Designing a nanobody against a clostridial copper chaperone

How does a binder grip a surface where greasy side chains lie among acidic ones? Covering hydrophobic groups is generally favorable, but taking water away from a charged or polar group is costly unless it receives a new partner. This site on a copper chaperone from Clostridia, built from helices and loops, poses both problems at once.

Target sequence: MKISIKINNLNKSTDVTTIRNILTNEEGIVACEISKAKKEVQIVYDNLTISSEDIINLIEMAGYMIES

Starting nanobody (VHH): QVQLQESGGGLVQAGGSLRLSCAASGRTSGINYMGWYRQAPGKEREFVATIFINGITNYADSVKGRFTISRDNAKNTVYLQMNSLKPEDTAVYYCAAGVRFRSGSSGRIVYTGYWGQGTQVTVSS

Here is the predicted structure of the unmutated complex.
Amino acid sequence: MKISIKINNLNKSTDVTTIRNILTNEEGIVACEISKAKKEVQIVYDNLTISSEDIINLIEMAGYMIES
Amino acid sequence: QVQLQESGGGLVQAGGSLRLSCAASGRTSGINYMGWYRQAPGKEREFVATIFINGITNYADSVKGRFTISRDNAKNTVYLQMNSLKPEDTAVYYCAAGVRFRSGSSGRIVYTGYWGQGTQVTVSS
């Protein structure tokens, strides 16, 4: 499955690295593409392994503000 | 299932330093990250710093260069070293932890967030 998440405080190249490392170390995440310019993360994931709600919660608890 | 206990808060003059501690107890084997948030009176809770099990850290822009988060893996304890404190750093500081586990019923990975009770930091001018 695929989800696109907008993150209000995705401003720096270190944010891209942080989010990539968090997601790529998580089981069920197949791929991610991060755009600082668009403030977006596109995530391909196995929804039998991890839900979109848990992906969102992981990102929020890392200090990122997700646009609703 | 996870209990978080903050300590190290108090009153300090501007320019001073404090070190906060947060000890995790209970079912701590699934902790994937720990961090600090703060809330000043009349304001929304704001992110301060986080540290992940793989050693990655993240900081709010307002504290970067002044605050340092660290972890003692053997003790399941995180620290926030706060230097060059300013009156605007005055807040209740909350420890947070994210626990990752596999659900027995669905086989899915689940994240659950836990919060401490908070510790007051007051920076006088």
């Amino acid at each position: 499955m695929k989800i696109s998440i907008k993150i209000n405080n995705l401003n720096k190249s270190t944010d891209v690295t942080t989010i990539r490392n968090i997601l790529t170390n998580e089981e069920g995440i197949v791929a991610c593409e991060i755009s600082k310019a668009k403030k977006e993360v596109q995530i391909v994931y196995d929804n039998l392994t991890i839900s979109s709600e848990d992906i969102i919660n992981l990102i929020e608890m890392a200090g990122y503000m997700i646009e609703s | 299932q996870v209990q978080l206990q903050e300590s190290g808060g108090g009153l300090v003059q501007a320019g001073g330093s404090l070190r906060l501690s947060c000890a995790a107890s209970g079912r701590t084997s699934g902790i994937n990250y720990m961090g600090w948030y703060r809330q000043a009176p009349g304001k929304e809770r704001e992110f301060v710093a986080t540290i992940f099990i793989n050693g990655i850290t993240n900081y709010a822009d307002s504290v970067k260069g002044r605050f340092t988060i660290s972890r003692d893996n053997a003790k399941n304890t995180v620290y926030l070293q706060m230097n060059s404190l300013k009156p605007e750093d005055t807040a209740v500081y909350y420890c947070a932890a994210g626990v990752r586990f596999r659900s027995g019923s669905s086989g899915r990975i689940v994240y659950t967030g836990y919060w401490g009770q908070g510790t007051q930091v007051t920076v006088s001018s």

Nothing here is measured: all structures and outcomes are computed predictions. Residues are numbered sequentially along each chain, not by an antibody scheme. Each step mutates the working design, the best nanobody so far, and is compared with it. Target residues are always identified as such, and all others are the binder's.

1. Q: What does S106R, in CDR3, do? A: Predicted affinity stays about the same, so the working design keeps S106. The serine only brushes target L48, and the arginine finds no lasting partner. A charge with nothing to pair with probably adds little.

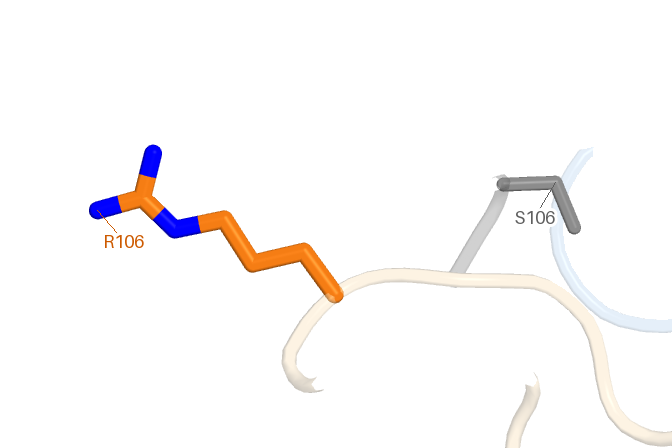
Close-up of S106R, with the old side chain gray and the new one orange; target residues, blue in other close-ups, are too distant to appear. Only one of the repeated predictions is pictured each time, with dashes for its possible hydrogen bonds; the description keeps to bonds found in a majority of the models.

2. Q: How do R100H and R102H fare together in CDR3? A: They make a poorer predicted binder, and both arginines stay. R100 forms salt bridges with target E26 and E27, and R102 also pairs with target E27. The variant cannot be placed reliably, but histidine is shorter and mostly uncharged at neutral pH, so weaker charge pairing is a likely cause.

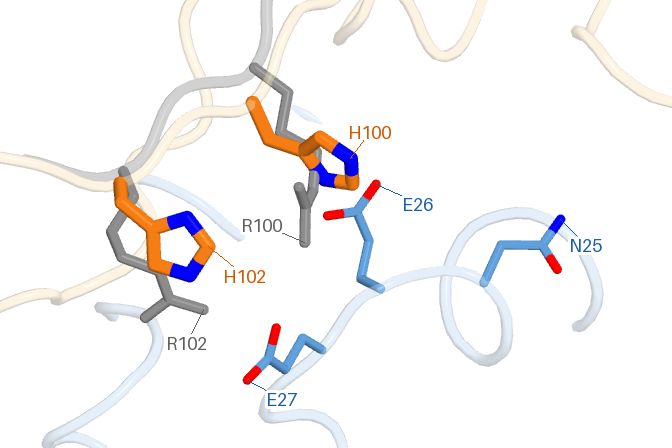
R100H and R102H are shown with target N25, E26 and E27.

3. Q: What follows from T50S in CDR2 with A97D in CDR3? A: Predicted affinity decreases, and neither is kept. T50 rests against target A62, while A97 has no stable target contact. Serine lacks threonine's methyl group, and aspartate adds a charge that may sit badly at the base of the loop. Either could matter, as the variant's binding geometry is uncertain.

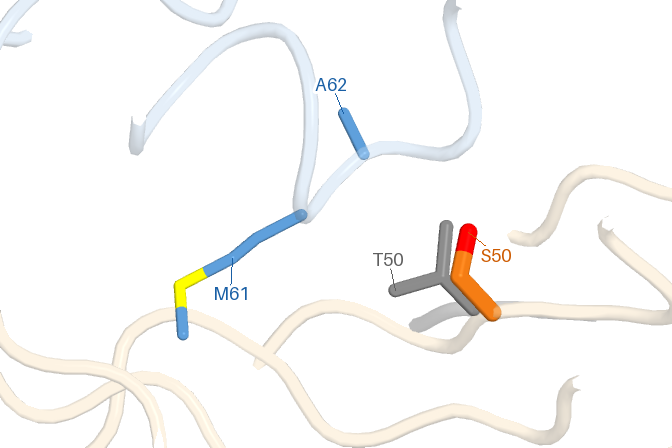
T50S is shown beside target M61 and A62.

4. Q: What about F52S in CDR2 with Y111R in CDR3? A: This is a far poorer predicted binder, and it is set aside. F52 covers target I22 and A62. Y111 lies against target E26 and L58, and hydrogen-bonds to that glutamate. No dependable complex emerges for the variant; losing both aromatic surfaces plausibly explains the drop, though their shares cannot be separated.

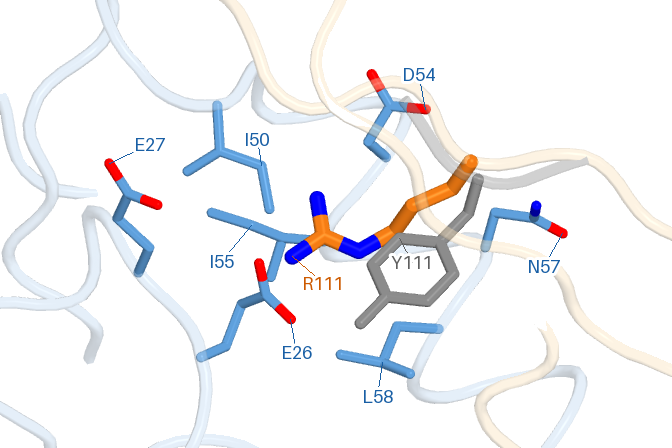
Y111R is overlaid on the earlier pose, among target residues including E26, D54 and L58.

5. Q: How does CDR3 respond to R102N with Y111V? A: Predicted affinity decreases, leaving the working design unchanged. Neutral asparagine cannot reproduce the R102 salt bridge to target E27. Valine is hydrophobic but lacks tyrosine's reach and its hydroxyl for target E26. These are chemical inferences, because the variant's placement is unreliable.

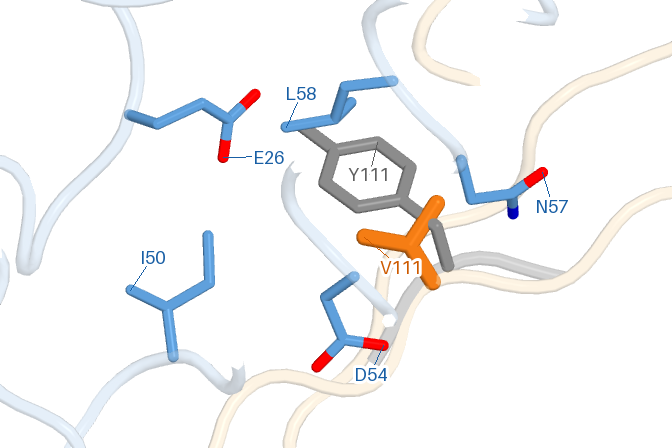
Y111V appears with target E26, I50, D54, N57 and L58.

6. Q: What does N58D do in CDR2? A: It gives a poorer predicted binder, so N58 stays. The asparagine hydrogen-bonds to target Y64 and to the backbone of target A62. Aspartate has nearly the same shape, but trades a hydrogen-bond donor for a negative charge. Its contacts are uncertain, yet this lone mutation suggests that the neutral amide matters.

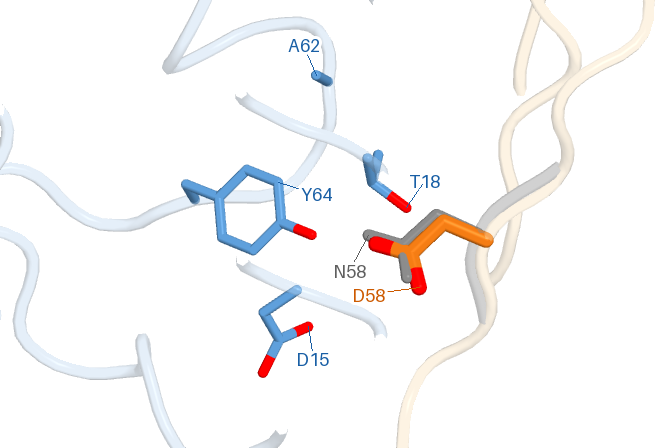
N58D is overlaid on the earlier pose, with target D15, T18, A62 and Y64.

7. Q: What happens with I56L in CDR2 and G98L in CDR3? A: Predicted affinity increases, and both enter the working design. L56 meets target N21, as isoleucine does. G98 has no consistent contact, whereas L98 reaches target N57, L58 and M61. Elsewhere, Y33 gains packing against target I22 and A62, and F52 against target T18. Filling the space at position 98 seems the likelier cause, although the pair does not isolate it.

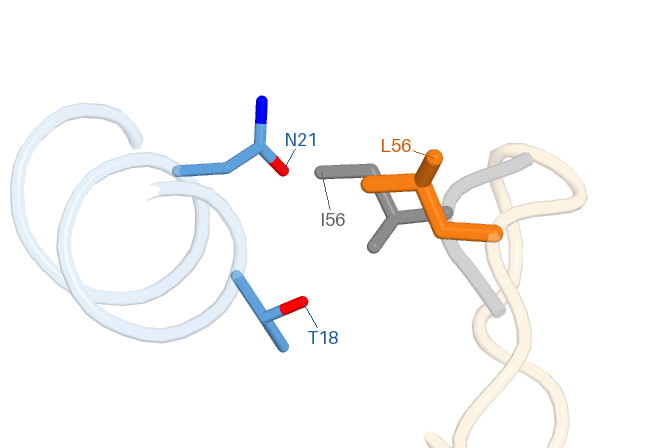
I56L is shown next to target T18 and N21.

8. Q: How does L98M fare at that same CDR3 position? A: The result is a better predicted binder, and M98 is carried forward. It touches the same target residues, N57, L58 and M61. Y111 adds contact with target I50, and Y33 gains a hydrogen bond to the backbone of target A62 while leaving target I22. Flexible methionine may let its neighbors settle differently.

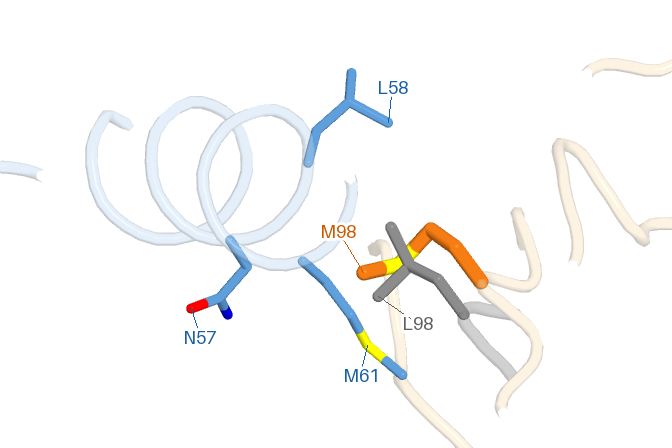
L98M is shown against target N57, L58 and M61.

9. Q: What do A96P and Y114H do at the ends of CDR3? A: Predicted affinity decreases sharply, and both are dropped. Each original residue only grazes target M61; P96 now presses against it, while H114 has no regular partner. Y37 loses its hydrogen bond to the backbone of target M61, M98 leaves target L58, and Y111 leaves target I50. Proline may distort the base of the loop, but histidine could contribute too.

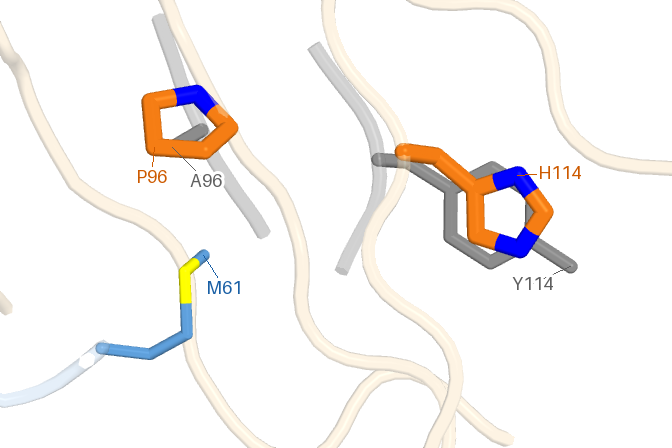
A96P and Y114H appear with target M61.

10. Q: What comes of N58K in CDR2 with Y111R in CDR3? A: The variant is a much poorer predicted binder and is not kept. It replaces the amide that bonds to target A62 and Y64, and the ring that lies against target E26, I50 and L58. Its own contacts cannot be trusted, but positive charge seems no substitute for fit, even near acidic residues.

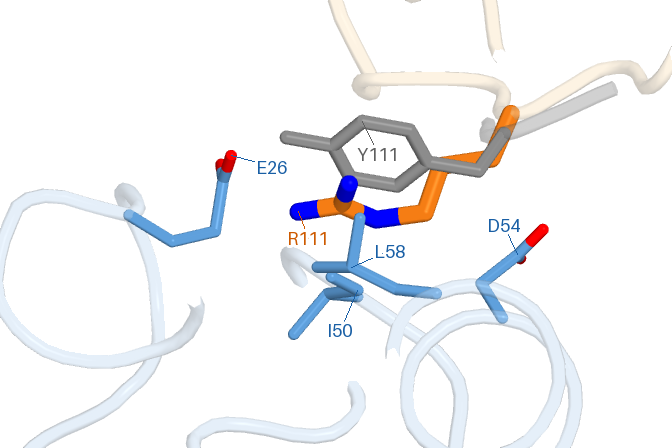
Y111R is laid onto the earlier pose, with target E26, I50, D54 and L58.

11. Q: What is the effect of L56V in CDR2? A: Predicted affinity decreases greatly, so L56 stays. Leucine rests on target N21, which the shorter valine hardly reaches. In CDR3, I109 gains contact with target E27 and R108 loses contact with target L48. Lost reach may matter in this setting, though such modest changes do not fully explain so large a drop.

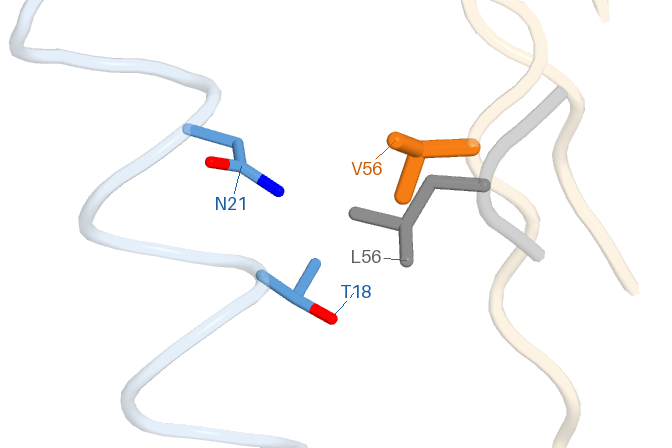
L56V is shown beside target T18 and N21.

12. Q: How does V110Y fare in CDR3? A: Predicted affinity is essentially unchanged, and V110 remains. Both side chains merely skim target D54, so the larger ring appears to add no useful surface. R108 loses its packing against target T49, with no evident net cost.

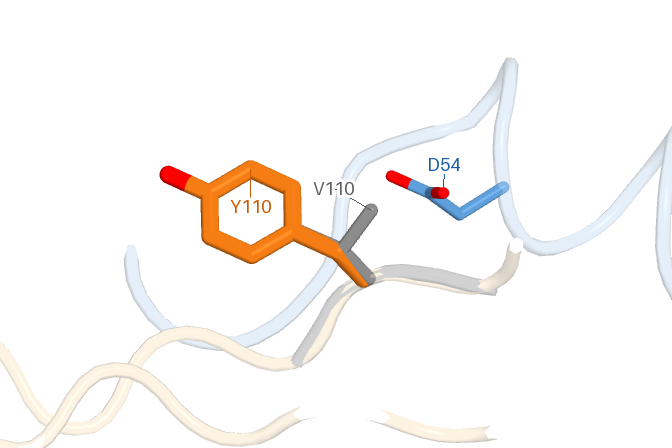
V110Y appears with target D54.

13. Q: What does Y33A do in CDR1? A: Predicted affinity increases, and A33 joins the working design. Tyrosine contacts target L58, M61 and A62 and hydrogen-bonds to the target backbone; alanine keeps only target M61. T50 gains a hydrogen bond to that methionine's backbone as Y37 loses one, and Y111 settles against target D54. Also lost are the F52 contact with target T18 and the R100 salt bridge to target E27. The contacts alone do not explain the gain, but the bulky ring may crowd the interface.

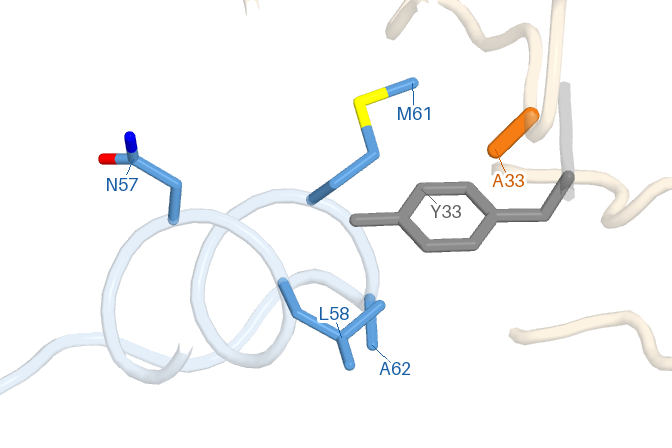
Y33A is shown with target N57, L58, M61 and A62.

14. Q: What follows from R108K in CDR3? A: It is a comparable predicted binder, so R108 is retained. Lysine preserves the hydrogen bond to the backbone of target N47 and the contact with target T49, and adds target L48. Either long, positive side chain seems to suit this target loop.

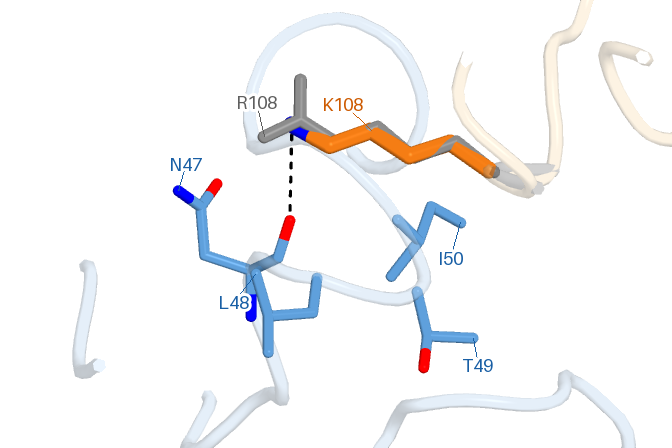
R108K is shown alongside target N47, L48, T49 and I50.

15. Q: What about A33V in CDR1 with I109K in CDR3? A: Predicted affinity decreases steeply, and neither is adopted. V33 still touches target M61. K109 keeps the backbone hydrogen bond to target T49, and exchanges contact with target I50 for contact with target E27 and a salt bridge to target E26. N32 and Y37 gain hydrogen bonds, but N58 loses its bond to target Y64 and Y111 its packing against target E26. Valine may crowd the site, or lysine may compete with Y111; the pair cannot tell us which.

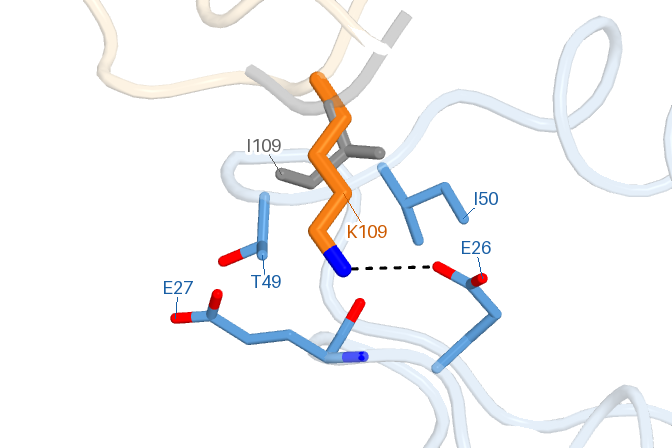
I109K appears with target E26, E27, T49 and I50.

16. Q: How do L56V in CDR2 and M98L in CDR3 fare together? A: They yield a better predicted binder, which becomes the working design. L56 by now only grazes target T18, N21 and I22, whereas V56 sits against target I22. L98 keeps methionine's partners. F52 gains contact with target M61, R100 regains its salt bridge to target E27, and the Y111 backbone bonds to target N57. Steps 8 and 11 favor the opposite choices, but with Y33 present. Removing that ring may change what fits, or the two mutations may depend on each other.

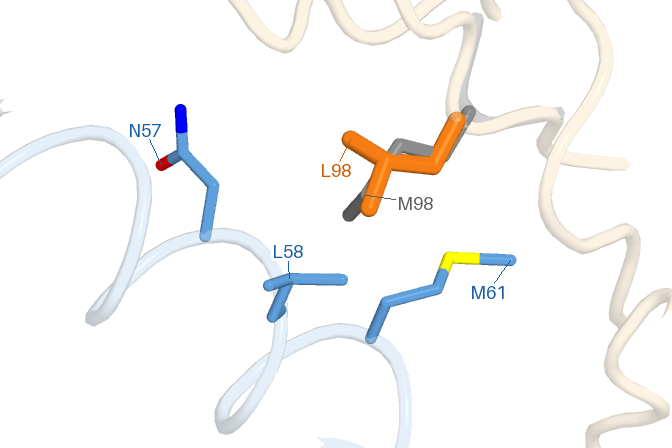
M98L is shown against target N57, L58 and M61.

17. Q: What does I109P do in CDR3? A: Predicted affinity decreases, and I109 stays. Isoleucine touches target E27 and makes a backbone-to-backbone hydrogen bond with target T49. Proline makes only glancing contact with target T49 and D54. Its rigid ring and missing backbone NH probably account for the lost bond.

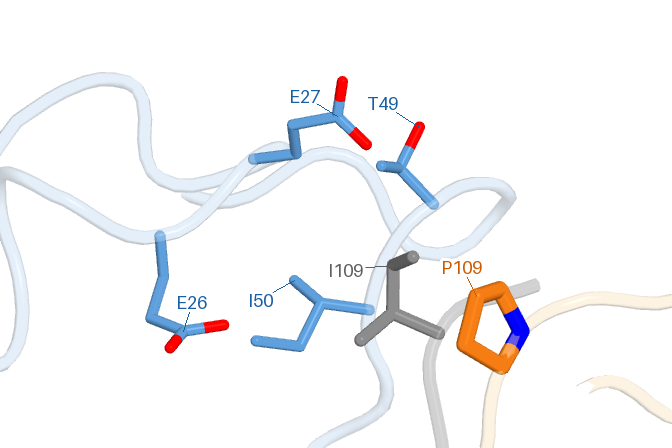
I109P is shown with target E26, E27, T49 and I50.

The best design overall comes from step 16. It carries Y33A, I56V and G98L relative to the start, and is a far better predicted binder with a confidently modelled interface.

Final sequence: QVQLQESGGGLVQAGGSLRLSCAASGRTSGINAMGWYRQAPGKEREFVATIFINGVTNYADSVKGRFTISRDNAKNTVYLQMNSLKPEDTAVYYCAALVRFRSGSSGRIVYTGYWGQGTQVTVSS

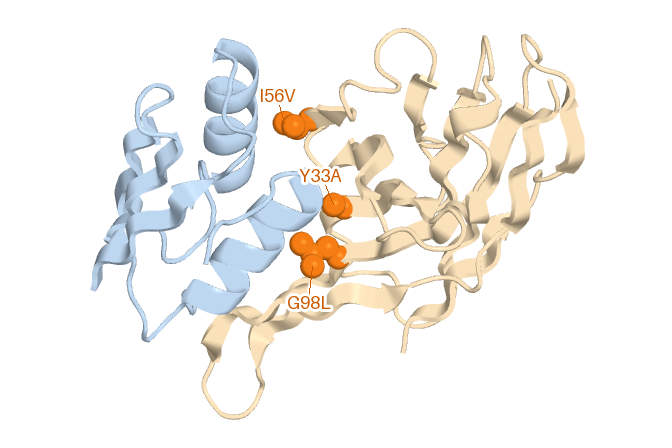
The final complex shows the target in pale blue and the binder in pale orange, with side chains that differ from the start as orange spheres.

What, then, does this target want? The predictions favor well-fitted hydrophobic cover over target I22, L58, M61 and A62. That means leucine or methionine at binder position 98, a small alanine at 33, and the retained F47, T50 and F52. The preferred size at 56 depends on its surroundings: leucine beats valine alongside Y33 and M98, while valine serves well alongside A33 and L98.

Around this patch, the favored designs keep specific polar partners. These are the N58 amide for target A62 and Y64, arginines at 100 and 102 for target E26 and E27, and Y111 spanning target E26 and L58. Along the target loop, arginine or lysine serves at 108, and the I109 backbone pairs with target T49.

The predictions argue against aspartate at 58 and proline at 109, and show no benefit from the larger residues tried at 106 and 110. With the caution due to paired mutations, they also discourage replacing Y111 or F52, removing the charges at 100 and 102, and putting proline or aspartate at the base of CDR3.